# Designing a nanobody against a Pseudomonas HigB toxin

An arginine near the N-terminus stands out at this site on the target, a type II toxin-antitoxin system HigB family toxin from Pseudomonas. Its positive charge accompanies a largely hydrophobic stretch of strands. All structures and outcomes here are computational predictions, with no experimental measurement behind them.

Target sequence: MRLIGREKLTPLQGKGDRAEKWLRGWVAEIISAHWKQPADVNEQFPNSSLKGDGVFHFPVESCGVAIQLMIAFPQGVALITDLISEDKHEH

Starting nanobody: QVQLQESGGGLVQAGGSLRLSCAASGRTSSLWSMGWFRQAPGKEREFVAAIIFIFEMTKYVDSVKGRFTISRDNSKNTVYLEMNSLKPEDTAVYYCGATTRDTINVTRASEYKYWGQGTQVTVSS

A model of the two together, with the target as the first chain:
Amino acid sequence: MRLIGREKLTPLQGKGDRAEKWLRGWVAEIISAHWKQPADVNEQFPNSSLKGDGVFHFPVESCGVAIQLMIAFPQGVALITDLISEDKHEH
Amino acid sequence: QVQLQESGGGLVQAGGSLRLSCAASGRTSSLWSMGWFRQAPGKEREFVAAIIFIFEMTKYVDSVKGRFTISRDNSKNTVYLEMNSLKPEDTAVYYCGATTRDTINVTRASEYKYWGQGTQVTVSS
């Protein structure tokens, strides 16, 4: 896939060695992937969630956030749109 | 090479509506996004709205959400800005921008390579 918006991942840098290693691996897998349909994404990333209309959430371990990725399957383009807080407890 | 032509500006009373058009010509097949920016006297050019074509993803500055709508005519290489509930603070020269850069940062004027000449919008009280 052609991955766009990698600058959106900047807030995750410096979050610990494990998260940074996972993130490098995640980026490499997306760039080398040849996804044709939504099911291919979940097969490769079982913890990913389809939110509809080609939008996927990928939980980032130990960070309390998920990466929101928008995929145009016919064009082979993946766009990082946002980082989503998974849960924020006041107490 | 892309040329942009804005139209639809004018004078309108507060609460009124206008529809801006931006027609793109030239090598338009490589366009990633088109957007609207505005510039009031003595201020920097500000982001208003943009659309990323491949995803039909729209973005708006908070002050225009619910009032302005950006859209694209698939057959005409034309982008529209429908402006409703206009306020005096919306008074500015509105510029159409276009970019071929594959970027999420379509709210930044520096990402846009092609610009129109601008169209004046004046909202009187």
């Amino acid at each position: 896939m052609r991955l766009i918006g990698r600058e959106k991942l900047t807030p995750l840098q410096g979050k610990g060695d494990r998260a940074e290693k996972w993130l490098r691996g995640w980026v490499a897998e997306i760039i080398s992937a040849h996804w044709k349909q939504p099911a291919d994404v979940n097969e490769q990333f079982p913890n990913s969630s389809l939110k509809g209309d080609g939008v996927f959430h990928f939980p980032v371990e130990s960070c309390g956030v998920a990466i929101q990725l928008m995929i145009a399957f016919p064009q082979g383009v993946a766009l990082i749109t946002d980082l989503i807080s998974e849960d924020k407890h006041e107490h | 090479q892309v040329q942009l032509q804005e139209s639809g500006g004018g004078l309108v009373q507060a609460g009124g509506s206008l529809r801006l058009s931006c027609a793109a010509s030239g090598r338009t097949s490589s366009l990633w996004s088109m957007g609207w920016f505005r510039q009031a006297p003595g201020k920097e050019r500000e982001f208003v709205a943009a659309i990323i074509f491949i995803f039909e993803m729209t973005k708006y500055v908070d002050s225009v959400k619910g009032r302005f709508t950006i859209s694209r005519d698939n057959s005409k290489n034309t982008v529209y800005l429908e402006m409703n509930s206009l306020k005096p603070e919306d008074t500015a020269v509105y510029y159409c921008g276009a970019t071929t850069r594959d970027t999420i940062n379509v709210t930044r004027a520096s990402e846009y390579k092609y610009w129109g000449q601008g169209t004046q919008v004046t909202v009187s009280s």

The site comprises the target's strand residues Arg2, Ile4, Met70, Ile71, Ala72, Val77, Leu79, Ile80, Thr81 and Asp82, plus helical Lys8 and Gln75. The nanobody meets it with its binding loops, CDR1, CDR2 and CDR3. Every replacement is in the nanobody, and each trial is compared with the parent sequence, the best design so far.

## Trial 1: Phenylalanine in place of Ile52, leucine in place of Phe55, glutamate in place of Asp102, alanine in place of Asn105

What happens when CDR2 and CDR3 change together?

Result: The combination is computed to be strongly unfavorable. In the parent sequence, Phe55 covers the target's Met70, Ile71, Ala72, Val77 and Leu79, Ile52 grazes target Leu79, Asp102 pairs with target Arg2, and Asn105 hydrogen-bonds to target Glu7. The variant cannot be placed reliably, and no single replacement can be blamed.

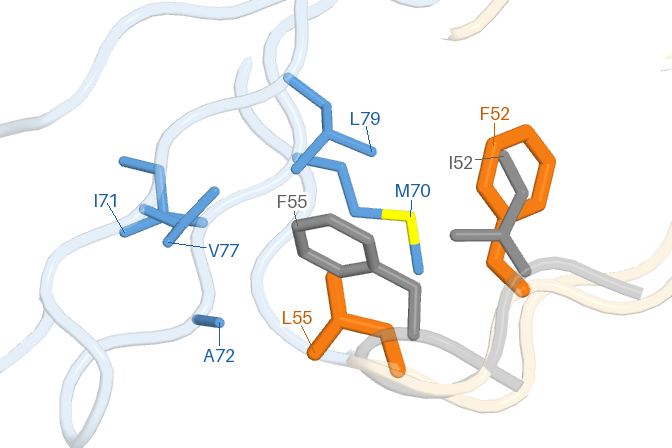
Leucine in place of Phe55 and phenylalanine in place of Ile52, with old side chains gray, new ones orange, and target Met70, Ile71, Ala72, Val77 and Leu79 blue. Each close-up shows one of several predicted models, with close polar atoms joined by dashes; the text follows the consensus of the predictions, so the two can differ.

## Trial 2: Isoleucine in place of Thr103

Does a more hydrophobic side chain suit this CDR3 position?

Result: Isoleucine is computed to be highly unfavorable. Threonine only brushes the target's Ile4 and Glu7, yet the variant has no dependable binding mode. Such light contacts do not explain so large an effect.

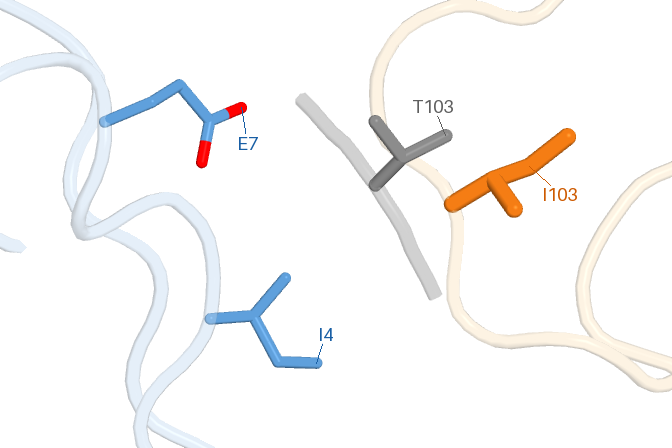
Isoleucine in place of Thr103, beside target Ile4 and Glu7.

## Trial 3: Aspartate in place of Lys113

What does reversing a charge late in CDR3 do?

Result: The reversal is computed to be unfavorable. Neither side chain steadily touches the target, so contacts offer no explanation.

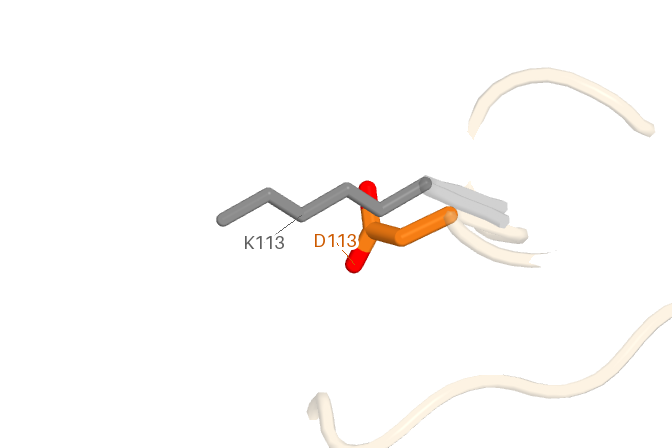
Aspartate in place of Lys113, with no target residue close enough to draw.

## Trial 4: Tyrosine in place of Ile54

How does an aromatic ring fare here in CDR2?

Result: It is computed to be strongly unfavorable. Isoleucine nestles against the target's Ala72, Gln75 and Val77, whereas the tyrosine variant finds no convincing fit. The ring may be the wrong shape for that space.

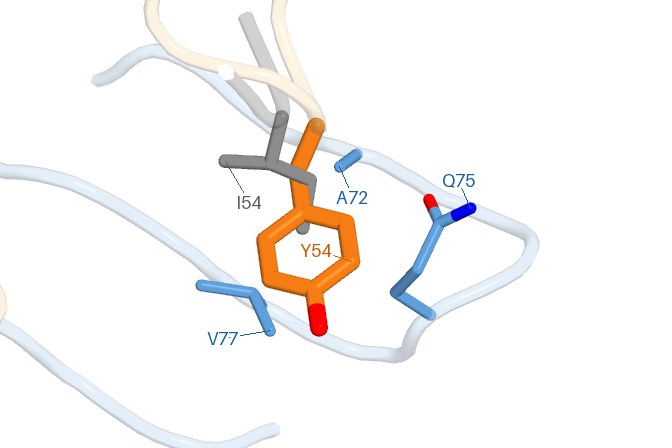
Tyrosine in place of Ile54, near target Ala72, Gln75 and Val77.

## Trial 5: Proline in place of Ile104

What follows from constraining the CDR3 backbone?

Result: Proline is computed to be very unfavorable. Isoleucine rests against the target's Lys8, Leu79 and Thr81, and with proline the complex becomes uncertain. Proline reaches less far and restricts backbone angles, either of which could disturb that packing.

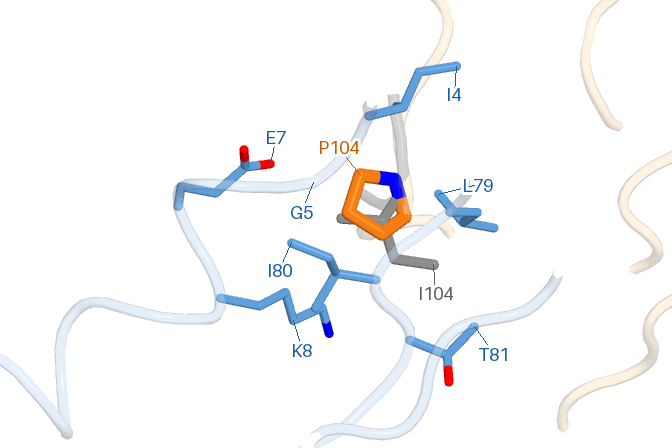
Proline in place of Ile104, with target residues including Lys8, Leu79 and Thr81.

## Trial 6: Phenylalanine in place of Trp32, asparagine in place of Ile54, tyrosine in place of Phe55, isoleucine in place of Met57

How does the design respond to these CDR1 and CDR2 replacements?

Result: Together they are computed to be strongly unfavorable. The original residues make largely hydrophobic contacts spanning the target's Ile4, Met70, Ala72, Val77 and Leu79. The variant lacks a reliable orientation, perhaps because of added polarity and altered shapes, though the effects cannot be separated.

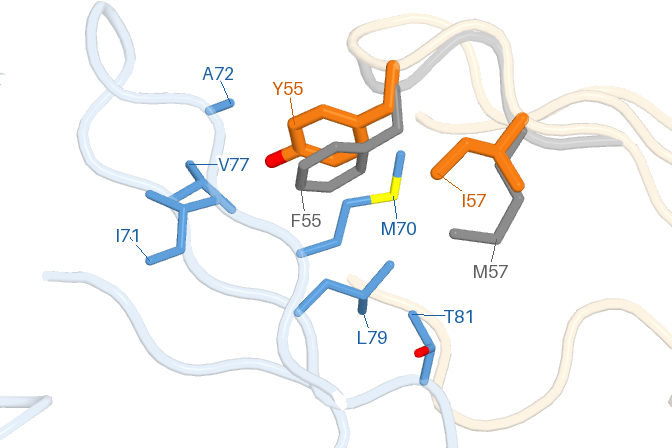
Tyrosine in place of Phe55 and isoleucine in place of Met57, overlaid on the parent's pose near target Met70, Ala72 and Leu79.

## Trial 7: Glutamate in place of Asp102, tyrosine in place of Ile104, aspartate in place of Asn105, isoleucine in place of Glu111

What comes of reworking CDR3 this way?

Result: The set is computed to be favorable and becomes the parent sequence. Glu102 preserves the salt bridge to target Arg2 and the contact with target Ile4. Tyr104 lies against the target's Leu79 and Thr81 but gives up Lys8. Asp105 forms a salt bridge with that lysine, replacing asparagine's hydrogen bond to target Glu7. Position 111 has no lasting contact before or after.

Elsewhere, the nanobody's Met57 gains target Met70, while its Phe55 loses target Val77. The added charge pair plausibly helps, but this trial isolates no replacement.

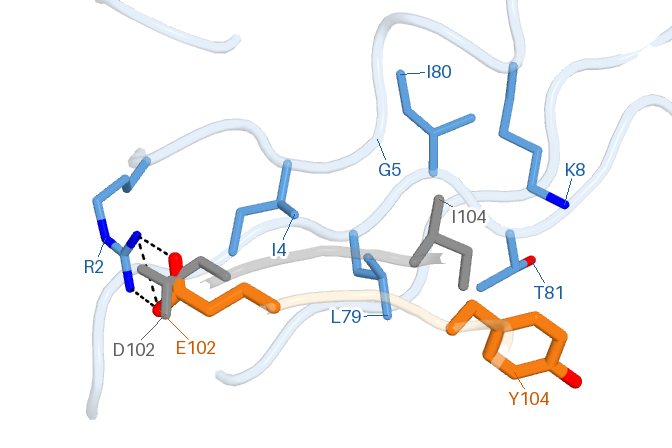
Tyrosine in place of Ile104 and glutamate in place of Asp102, with target Arg2, Ile4, Lys8, Leu79 and Thr81.

## Trial 8: Glutamine in place of Ile54, valine in place of Glu102

What if CDR2 gains polarity while CDR3 loses a charge?

Result: The pair is computed to be highly unfavorable. Glutamine brings an amide where isoleucine meets the target's Ala72, Gln75 and Val77, and valine cannot form a salt bridge with target Arg2. Either could account for the variant's uncertain placement.

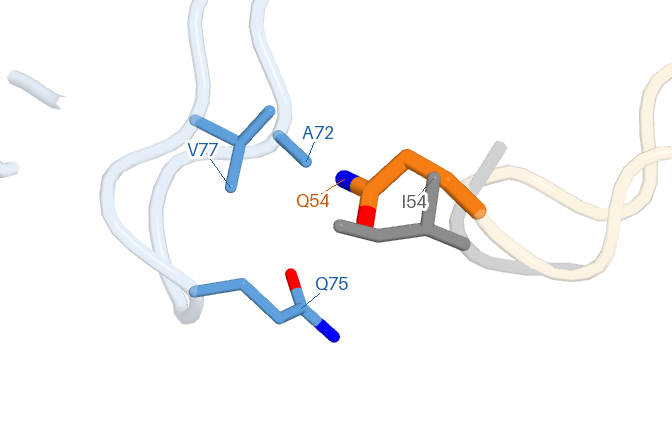
Glutamine in place of Ile54, overlaid on the parent's pose beside target Ala72, Gln75 and Val77.

## Trial 9: Phenylalanine in place of Ile54

Does a ring without a hydroxyl suit this CDR2 position?

Result: Phenylalanine is computed to be strongly unfavorable. No trustworthy arrangement replaces isoleucine's fit against the target's Ala72, Gln75 and Val77. Since tyrosine behaves similarly, hydrophobicity seems insufficient without a compact shape.

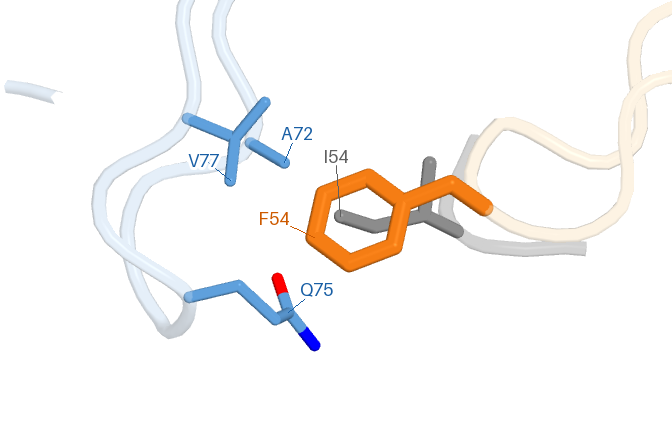
Phenylalanine in place of Ile54, near target Ala72, Gln75 and Val77.

## Trial 10: Tyrosine in place of Glu102

How does trading this CDR3 acid for a ring turn out?

Result: The trade is computed to be very unfavorable. Glutamate pairs with target Arg2 and leans on target Ile4, while the variant has no well-defined position. Lost charge, added bulk or both may be responsible.

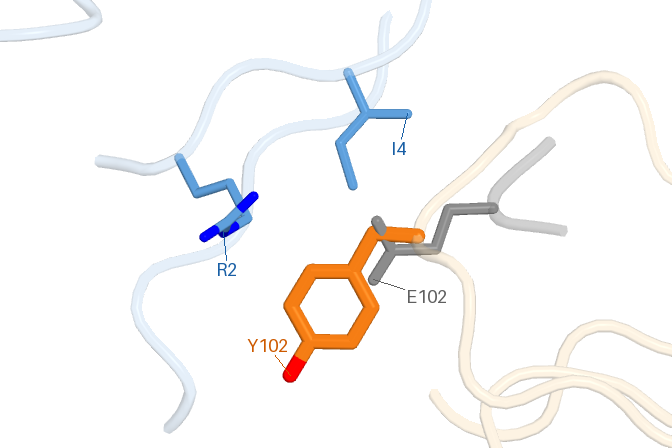
Tyrosine in place of Glu102, beside target Arg2 and Ile4.

## Trial 11: Phenylalanine in place of Ile54, leucine in place of Phe55, isoleucine in place of Glu102, phenylalanine in place of Tyr104

What does an entirely hydrophobic set do in CDR2 and CDR3?

Result: It is computed to be strongly unfavorable, and no credible complex emerges. It removes the acid facing target Arg2 and reshapes side chains covering target Ala72, Leu79 and Thr81. Phenylalanine at 54 is already costly alone, so little can be inferred about the others.

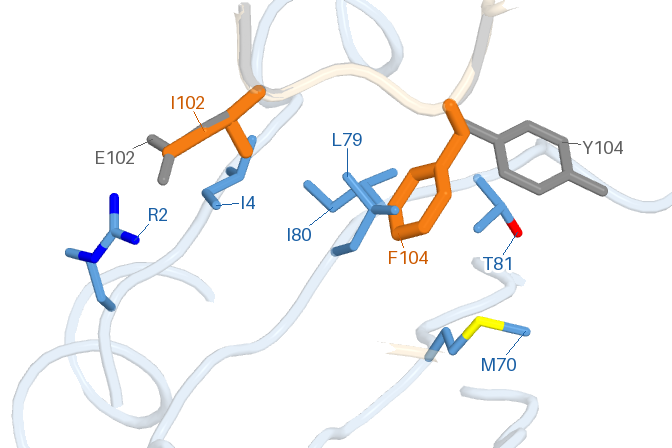
Phenylalanine in place of Tyr104 and isoleucine in place of Glu102, overlaid on the parent's pose near target Arg2, Ile4, Leu79 and Thr81.

## Trial 12: Leucine in place of Glu102, glutamine in place of Tyr104

What happens when polarity is redistributed within CDR3?

Result: This pair is computed to be highly unfavorable. Leucine cannot balance the charge of target Arg2, and glutamine lacks the ring that covers target Leu79 and Thr81. Either loss might explain why the binding geometry is unresolved.

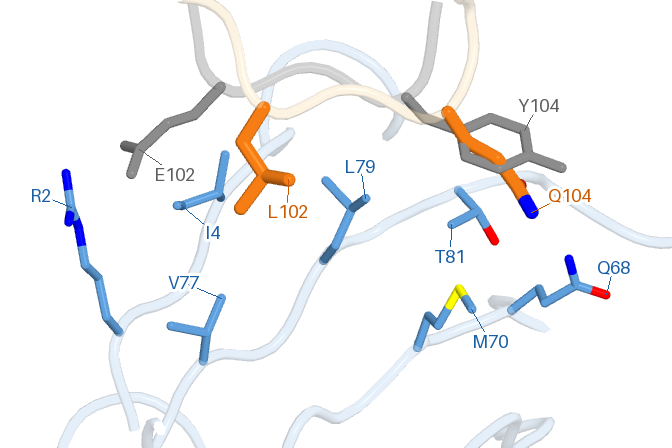
Glutamine in place of Tyr104 and leucine in place of Glu102, with target residues including Arg2, Ile4, Leu79 and Thr81.

## Trial 13: Alanine in place of Met57

What is the effect of shortening this CDR2 side chain?

Result: Alanine is computed to be favorable and is carried forward. Both residues contact the target's Met70, so a methyl group evidently reaches far enough. Alanine may avoid the cost of ordering a long, flexible side chain, although the contacts do not establish this.

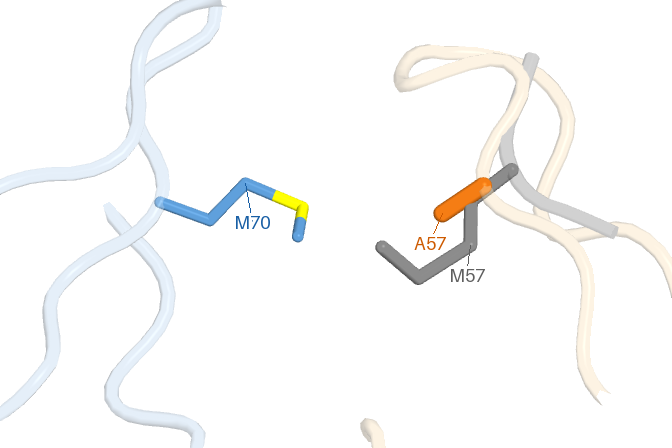
Alanine in place of Met57, beside target Met70.

## Trial 14: Glycine in place of Glu56, aspartate in place of Thr107

What if CDR2 loses an acid and CDR3 gains one?

Result: The combination is computed to be favorable, and both replacements join the parent sequence. Neither position consistently touches the target, before or after. Loop shape or charge distribution could matter, but contacts reveal neither the cause nor which replacement helps.

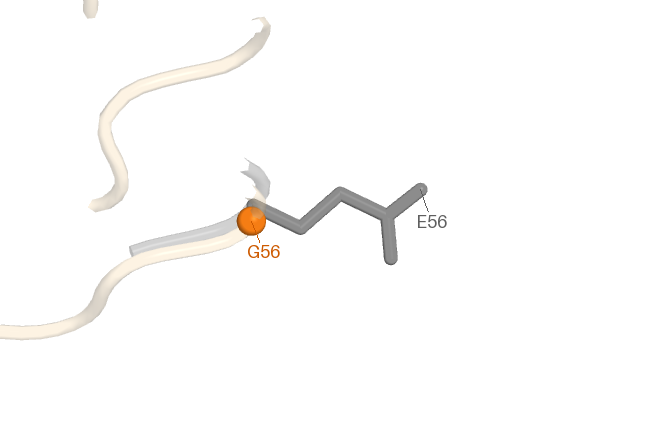
Glycine in place of Glu56, with no target residue near enough to show.

## Trial 15: Lysine in place of Glu102, glutamate in place of Ala109

How does rearranging CDR3's charges affect the design?

Result: The rearrangement is computed to be unfavorable. Lys102 keeps the contact with target Ile4 but sets a positive charge beside target Arg2, where the salt bridge was. Position 109 has no stable contact either way. Repulsion is a likely cause, though lysine is not tested alone.

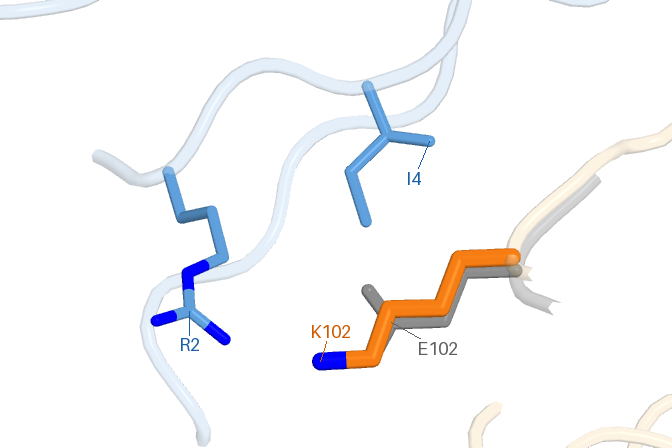
Lysine in place of Glu102, near target Arg2 and Ile4.

## Trial 16: Arginine in place of Ile54, leucine in place of Phe55, proline in place of Ala57, asparagine in place of Tyr104

How do these changes in size and polarity fare across CDR2 and CDR3?

Result: They are computed to be strongly unfavorable. The parent's residues cover the target's Met70, Ala72, Val77 and Leu79, among others, and the variant cannot be positioned with confidence. Charged and polar groups probably suit that surface poorly, but individual effects remain unknown.

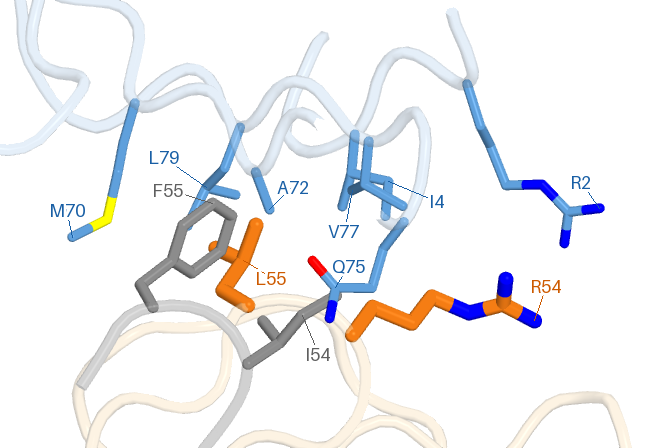
Leucine in place of Phe55 and arginine in place of Ile54, with target Met70, Ala72, Gln75, Val77 and Leu79.

## Trial 17: Serine in place of Thr99, lysine in place of Arg108, glutamate in place of Ser110, valine in place of Ile111

What do these mostly conservative CDR3 replacements do?

Result: Their net effect is computed to be about neutral, and the parent sequence stays. None of the old or new residues holds a target contact. The nanobody's Asp105 now approaches the like-charged target Glu7, without an evident net penalty.

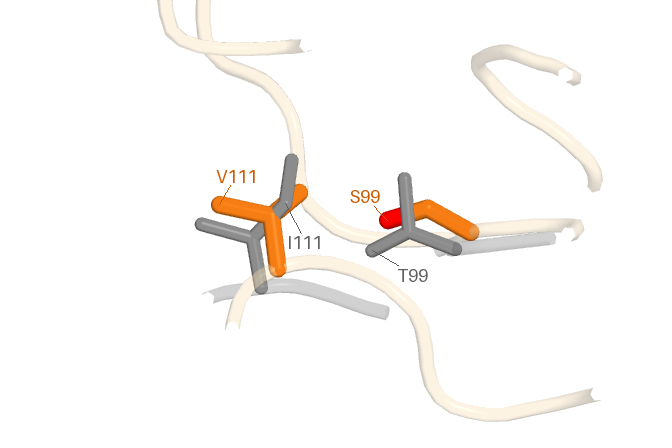
Serine in place of Thr99 and valine in place of Ile111, with no target residue within drawing range.

## Trial 18: Alanine in place of Asp105

What follows from trimming this CDR3 acid to a methyl group?

Result: Trimming it is computed to be unfavorable. The salt bridge to target Lys8 disappears, and alanine makes no lasting contact instead. This single replacement supports the inference that the charge pair contributes to predicted binding.

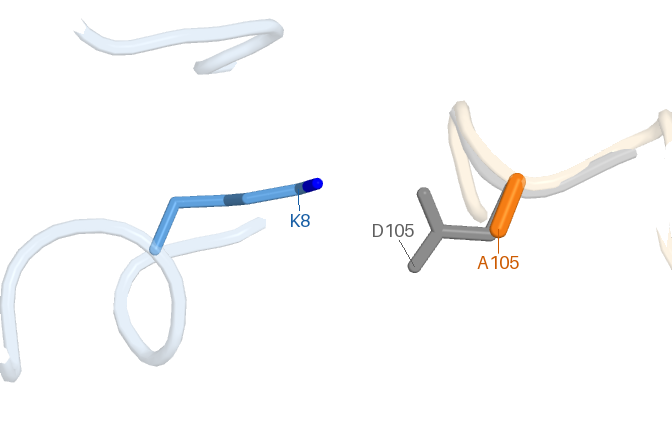
Alanine in place of Asp105, beside target Lys8.

## Trial 19: Glutamine in place of Trp32

How does a smaller, polar residue fare in CDR1?

Result: Glutamine is computed to be very unfavorable. In this parent sequence, tryptophan spans the target's Ile4 and Leu79, while glutamine holds neither. The broad indole ring probably supplies hydrophobic coverage that an amide cannot.

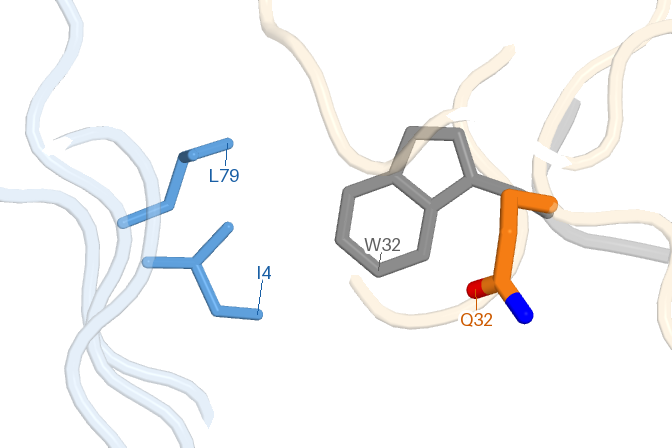
Glutamine in place of Trp32, near target Ile4 and Leu79.

## The final design and the target's preferences

The best design is the one from trial 14, computed to be far more favorable than the start, with a confidently predicted interface. It carries Gly56, Ala57, Glu102, Tyr104, Asp105, Asp107 and Ile111.

Final sequence: QVQLQESGGGLVQAGGSLRLSCAASGRTSSLWSMGWFRQAPGKEREFVAAIIFIFGATKYVDSVKGRFTISRDNSKNTVYLEMNSLKPEDTAVYYCGATTRETYDVDRASIYKYWGQGTQVTVSS

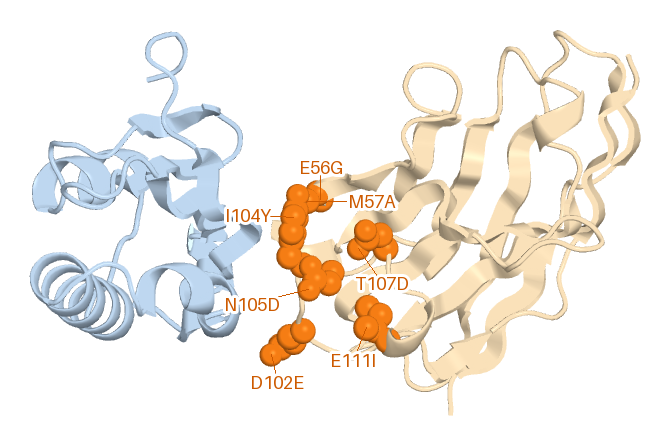
The whole final complex, with the target pale blue, the nanobody pale orange, and side chains that differ from the start as orange spheres.

The predictions favor closely fitted hydrophobic coverage of the target's strands. The nanobody's broad Trp32 covers target Ile4 and Leu79, its compact Ile54 fits target Ala72, Gln75 and Val77, and its small Ala57 suffices at target Met70. Its Phe55 lies over target Met70, Ile71, Ala72 and Leu79, and its Tyr104 over target Leu79 and Thr81, although neither ring is tested alone.

They also favor acids at nanobody positions 102 and 105, facing the target's Arg2 and Lys8 respectively. They argue against removing those acids, and against aromatic rings at 54, glutamine at 32 or proline at 104. Isoleucine at 103 and aspartate at 113 are also predicted to be costly, so a position with little target contact is not necessarily free to change.